Engineer: The target is an NAD(P)H-flavin oxidoreductase containing an FMN-binding domain, from an unclassified Bradyrhizobium.

Target sequence: MSVITVGRGDEITGMTVSSLSSLSVDPPSVIVSLNRNASSWPILQRERVFGANLLAADQIDVAERFAGKGGLKGAERFAGAEWRRHVTGVPLLAGALAALDCEVEEIIERHSHGIVIGRVVHVEVAPQAAALAYWHGGYVPVDREDDLARLAALSVPDPRLPPKR

Starting minibinder: SRAEEAAEQIIARLRQGLPANDDEGYAIFLTGSPEEMREAVLLLLRELRRIITEEMPRSPNPAEAVLVAINLRNFLQQISEEEFARRYNQ

Here is the predicted structure of the unmutated complex.
Amino acid sequence: MSVITVGRGDEITGMTVSSLSSLSVDPPSVIVSLNRNASSWPILQRERVFGANLLAADQIDVAERFAGKGGLKGAERFAGAEWRRHVTGVPLLAGALAALDCEVEEIIERHSHGIVIGRVVHVEVAPQAAALAYWHGGYVPVDREDDLARLAALSVPDPRLPPKR
Amino acid sequence: SRAEEAAEQIIARLRQGLPANDDEGYAIFLTGSPEEMREAVLLLLRELRRIITEEMPRSPNPAEAVLVAINLRNFLQQISEEEFARRYNQ
């Protein structure tokens, strides 16, 4: 679960996405699919920069606000968390597992969506943050050995089912 | 062990930014026992935790470490979703 943030001045907004992926490790680049009807889209196209904020285990409230919980829009979504600006000027989430400052390299518009390729130009990392896995409709931290064992057990269910060929 | 070899191969592919679902290491998720598959997942989860807690905060190139973590997390989530669907939709 990640939050895409856009805008450099007072006109800021963002959206929760599940589509953020790595495109390249070297040079570091990301790819994300965004709905072209979202309020973020015209700002992204104009500014050609964005933040990609990988949420820590204790930041589910941020995910909910940027999904529109409570009818929040635009800059209202940023309340209740701390944000900092670095290279591009886009707000990056303080305490995120990782907050990526990105410059748009390419946009490919298809149907209702735009595929956005971003070059990572700055990274903020929270060294004590735990990752959050979203597994089978639930959130599990990637932290303690018990958590990892539980995630492994959930990933490979019931031994009464035969292995695949 | 098979799980250790599979995990090493998958990690190496994902560190290069390459798909791991067409690699020899991926075969453990096609033909392995539940115990072998579970062990491979656990080894990959330990690597993800190691990247997050050790590599990302201390790397001179944290952007690359973050992208490897994204690759590994997405791979693990995909395995979990595919195995769950396969076993409960049969």

Every structure and outcome here is predicted, and none is measured. In the first round, what does R38M/V41Y/S80F/R87I do to the binder?

Analyst: Predicted affinity is much lower than for the starting design, which stays the baseline. Binder R38 loses its hydrogen bond to the backbone of target V156, and S80 its bonds to target W135 and H136. The replacements at 41 and 87 also give up packing, and the binder shifts. No single replacement can be blamed.

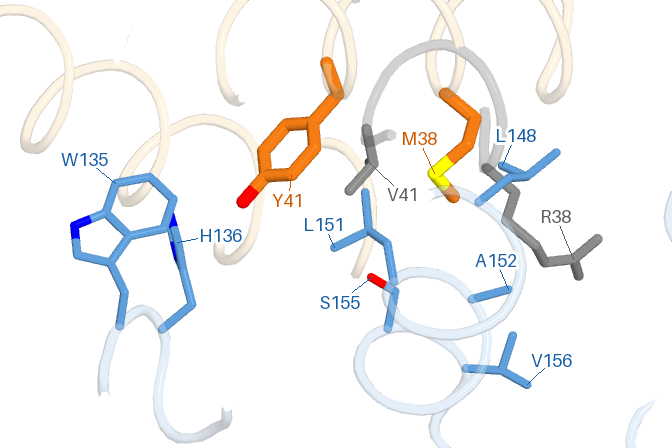
R38M and V41Y near target W135, A152, S155 and V156, with old side chains gray, new ones orange and target residues blue. Only one of the repeated predictions is pictured each time, with dashes for its possible hydrogen bonds; the description keeps to bonds found in a majority of the models.

Engineer: What about M37E/R46E/N74S/Q90D?

Analyst: This is expected to be a far weaker binder. Position 37 leaves target V156, position 46 loses its salt bridge to target E145, and the binder moves. Added negative charge near that glutamate may be unfavorable, though the replacements are not separated.

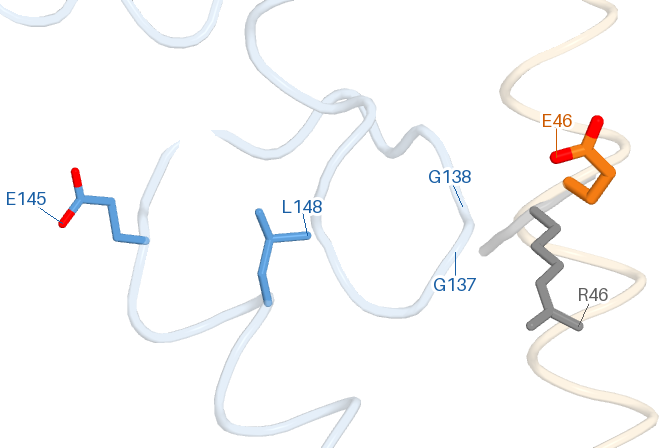
R46E with target E145 and L148.

Engineer: How does F84W fare?

Analyst: It is predicted to strengthen binding and joins the baseline. Both rings, on binder helix 4, rest against target H136. The larger indole may cover it better, but the unchanged contact does not itself explain the gain.

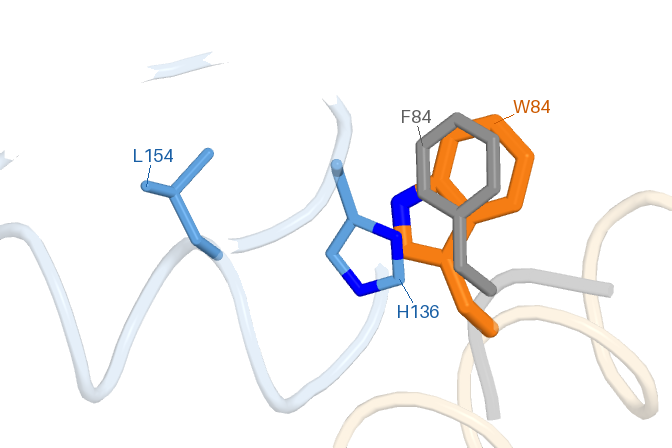
F84W beside target H136 and L154.

Engineer: And its neighbor, E83Q?

Analyst: The modelled interaction gets stronger, so this is kept too. The glutamate only grazes target S155 and P157, whereas the neutral glutamine settles against target V156. Binder W84 gains hydrogen bonds to target H136 and the L154 backbone, and binder R87 reaches target P163, although binder Y88 leaves target P157. Removing the charge may help this end of the helix seat itself.

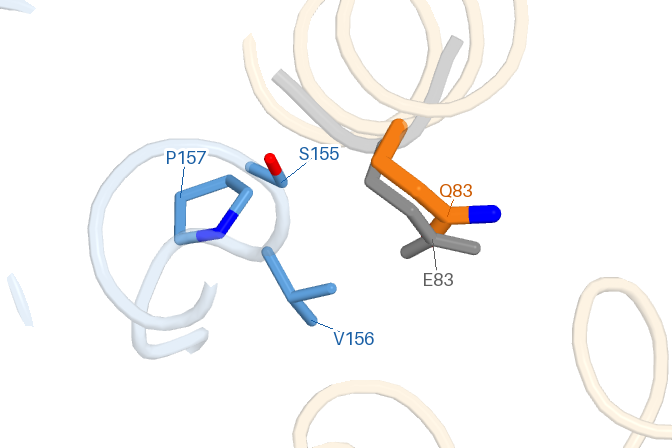
E83Q with target S155, V156 and P157.

Engineer: What happens with R87Y?

Analyst: Predicted affinity is about the same, and the baseline keeps arginine. Either side chain lies against target P157, P159 and P163. Tyrosine retains a hydrogen bond to the target backbone at L161 and trades one at P159 for one at P162, apparently an even exchange.

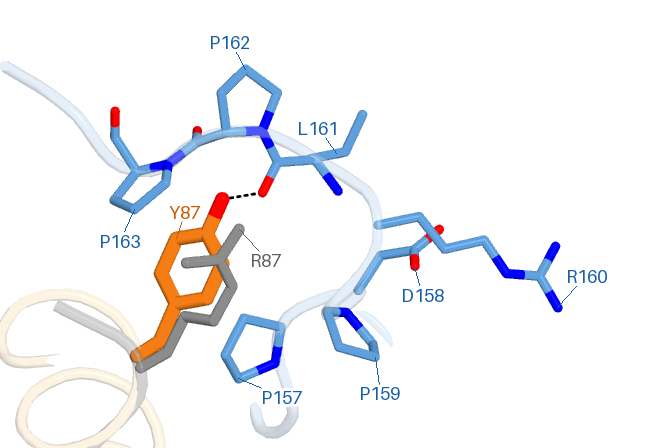
R87Y alongside target residues P157 to P163.

Engineer: What does the round with R46Y show?

Analyst: It is expected to reduce affinity sharply. On binder helix 3, tyrosine hydrogen-bonds to target E145 and touches target L148, but cannot form arginine's salt bridge. Binder L48 also loses target V142, and binder R49 its bond to the target D143 backbone. This suggests that a neutral hydrogen bond is a poor substitute for the charge pair.

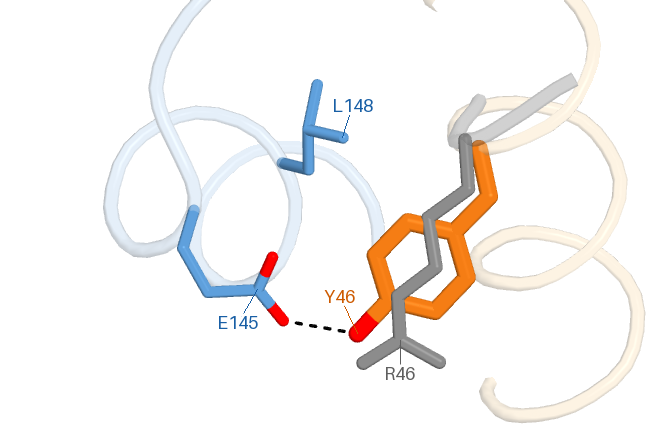
R46Y with target E145 and L148.

Engineer: And R49E, one helical turn along?

Analyst: The modelled interaction gets much weaker. Arginine forms both a salt bridge with target E145 and a hydrogen bond to the target D143 backbone. Glutamate keeps only the contact with target L148, and its charge is probably repelled by this acidic patch.

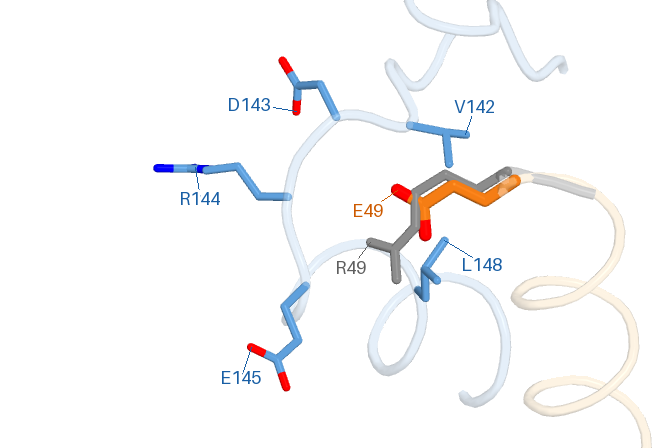
R49E near target D143, E145 and L148.

Engineer: How does L42M/L67V/I70H/R87W compare with the baseline?

Analyst: Its predicted affinity is far lower. Binder M42 touches more of the target, and V67 keeps leucine's partners. However, H70 puts a polar ring against target L54, albeit with a hydrogen bond to the target L20 backbone, and W87 loses arginine's bonds to the target backbone at P159 and L161. Either could be costly, but neither is isolated.

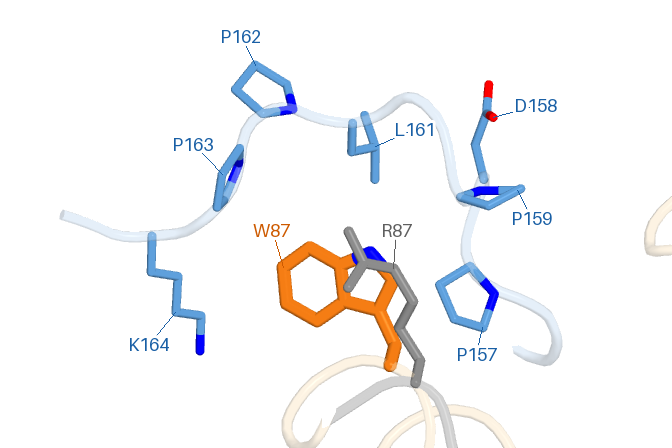
R87W with target P157, L161 and K164.

Engineer: What does S80T do?

Analyst: Predicted binding is essentially unchanged, so the baseline stands. Both small hydroxyl side chains fit against target W135 and S155, with the hydrogen bond moving from target H136 to S155. Binder Y88 gains a bond to target H136 while binder W84 loses one, so the changes may cancel.

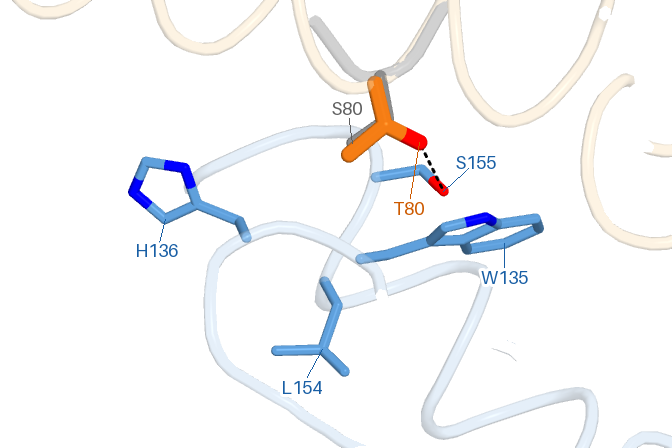
S80T among target W135, H136 and S155.

Engineer: What about P34W/E64K/S80T/R87Y?

Analyst: This is expected to be a stronger binder, and all four replacements enter the baseline. Where proline meets only target P159, W34 spans target D158, P159 and R160. Binder K64 keeps its contact with target V25 and adds a salt bridge to target D26. Binder T80 and Y87 make the contacts seen in their own rounds. Since each was neutral alone, P34W, E64K or both are likelier sources of the gain, though a joint effect is possible.

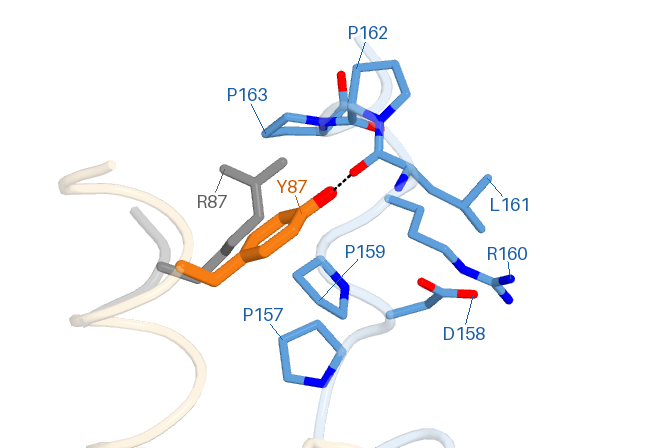
R87Y with target P157, P159, L161, P162 and P163.

Engineer: How does V41L/I52V/R73D/Q77S fare?

Analyst: It is predicted to weaken binding greatly. Binder L41 adds contact with target V156 and V52 still meets target L97, but the shorter S77 no longer reaches target W135. Position 73 reverses its charge while making only glancing contact. Elsewhere, binder R38 loses its backbone hydrogen bond and binder L45 leaves target W135. The cost cannot be assigned to one replacement.

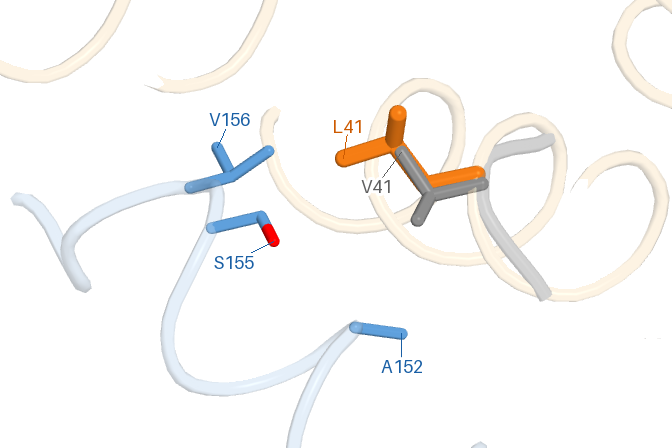
V41L beside target A152, S155 and V156.

Engineer: And R15K, on binder helix 1?

Analyst: The modelled interaction is about as strong as before, and R15 stays. Both residues are positive and merely brush target V25, so there is probably little to gain or lose.

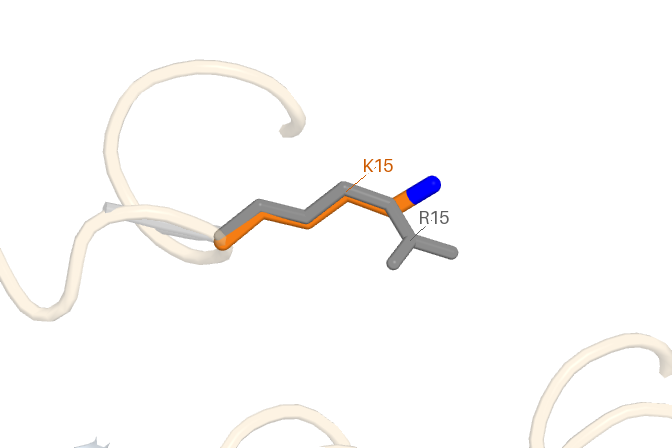
R15K, with no target residue near enough to be drawn.

Engineer: What is the effect of R38D?

Analyst: Predicted affinity is much lower. Arginine lies along target A153 and V156 and donates a hydrogen bond to the V156 backbone. Aspartate is short, cannot donate that bond and hardly reaches either residue. Binder W34 picks up a bond to the same residue's backbone, but that apparently does not compensate.

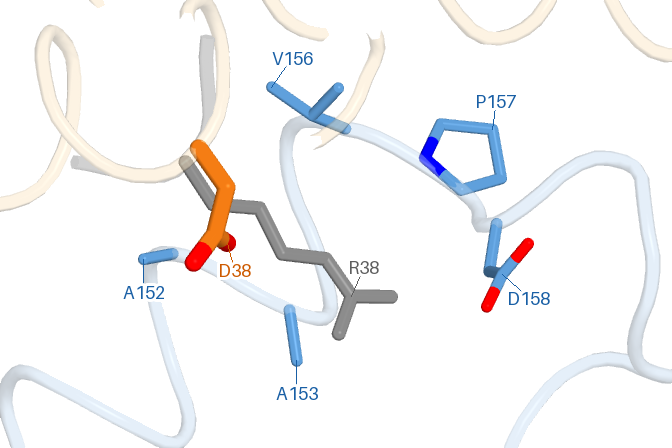
R38D near target A152, A153 and V156.

Engineer: What about I79H?

Analyst: It is expected to reduce affinity. Both side chains only skim the target around S155, so their own contacts explain little. The effect may be indirect, since binder R38 and T80 lose their hydrogen bonds to target V156 and S155, respectively.

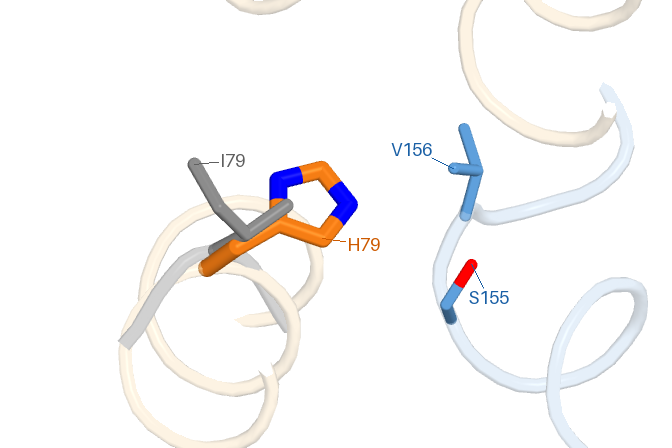
I79H with target S155 and V156.

Engineer: How does W84Y compare?

Analyst: This variant is expected to be a much weaker binder. Tyrosine keeps the contacts with target H136 and P157 and the bond to the target L154 backbone, so its direct partners do not explain the drop. Nearby, binder L45, Q83 and Y88 lose packing against target W135, V156 and H136, respectively. Tryptophan also outranks phenylalanine here, which suggests that the indole's size and shape matter.

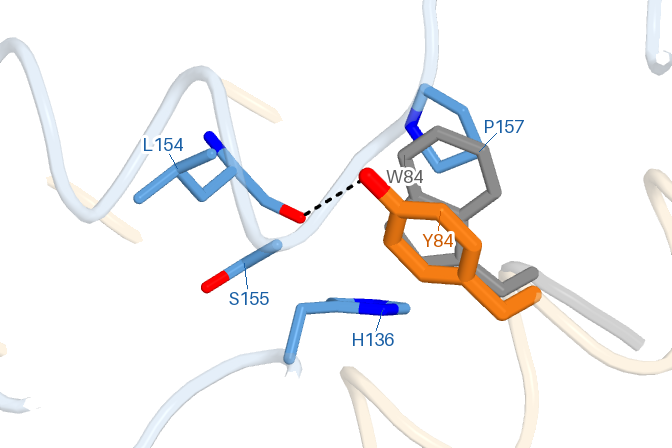
W84Y among target H136, L154 and P157.

Engineer: And L42K?

Analyst: It is predicted to weaken binding. Lysine still touches target L148 and adds a salt bridge to target E145, but binder L48 loses target V142, R49 its bond to the target D143 backbone, and T80 its contact with target W135. Binder R46 and R49 already pair with that glutamate, so another positive charge may disturb their arrangement.

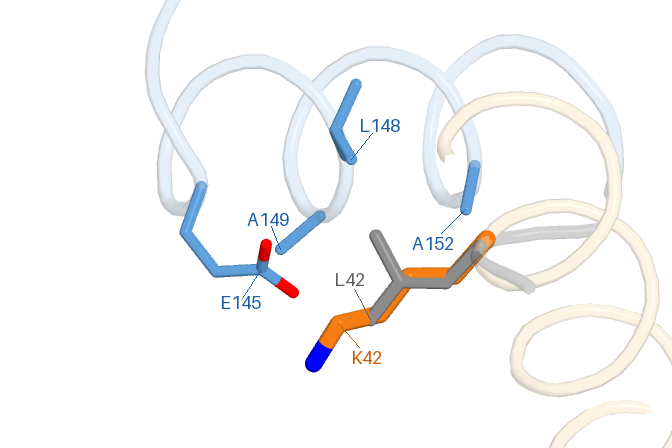
L42K with target E145 and L148.

Engineer: Which design comes out best overall?

Analyst: The one carrying P34W/E64K/S80T/E83Q/F84W/R87Y. Its predicted affinity is far higher than the starting design's, and its interface is modelled with confidence.

Its sequence: SRAEEAAEQIIARLRQGLPANDDEGYAIFLTGSWEEMREAVLLLLRELRRIITEEMPRSPNPAKAVLVAINLRNFLQQITEEQWARYYNQ

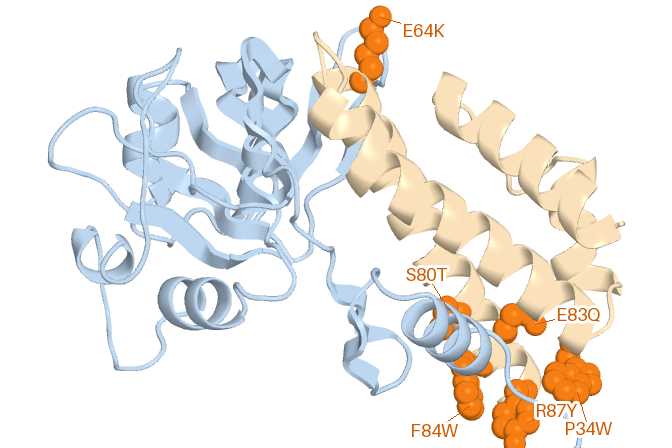
The whole final complex, with the target pale blue, the binder pale orange and side chains that differ from the start as orange spheres.

Engineer: What does this target want from a binder?

Analyst: The predictions favor a largely nonpolar face on binder helices 3 and 4, with well-placed positive charges. Binder M37, V41, L42 and L45 cover the target from L148 to V156, while I52, M56, V66, L67 and I70 cover the surface around target V25, L54 and L97 to L100. Most of these roles are inferred from contacts alone.

Single replacements give the clearest support to arginine at binder 46 and 49 for target E145 and D143, arginine at 38 for the target V156 backbone, tryptophan at 84 by target H136, and glutamine over glutamate at 83. Position 80 accepts serine or threonine, and 87 accepts arginine or tyrosine, both able to hydrogen-bond to the target's proline-rich loop. Tryptophan at 34 and lysine at 64, opposite target D26, are favored as part of a combination.

The predictions argue against acidic residues at binder 38, 46 or 49, tyrosine at 46, a smaller ring at 84, lysine at 42 and histidine at 79. They also suggest that an added contact is worth little if it displaces those its neighbors already make.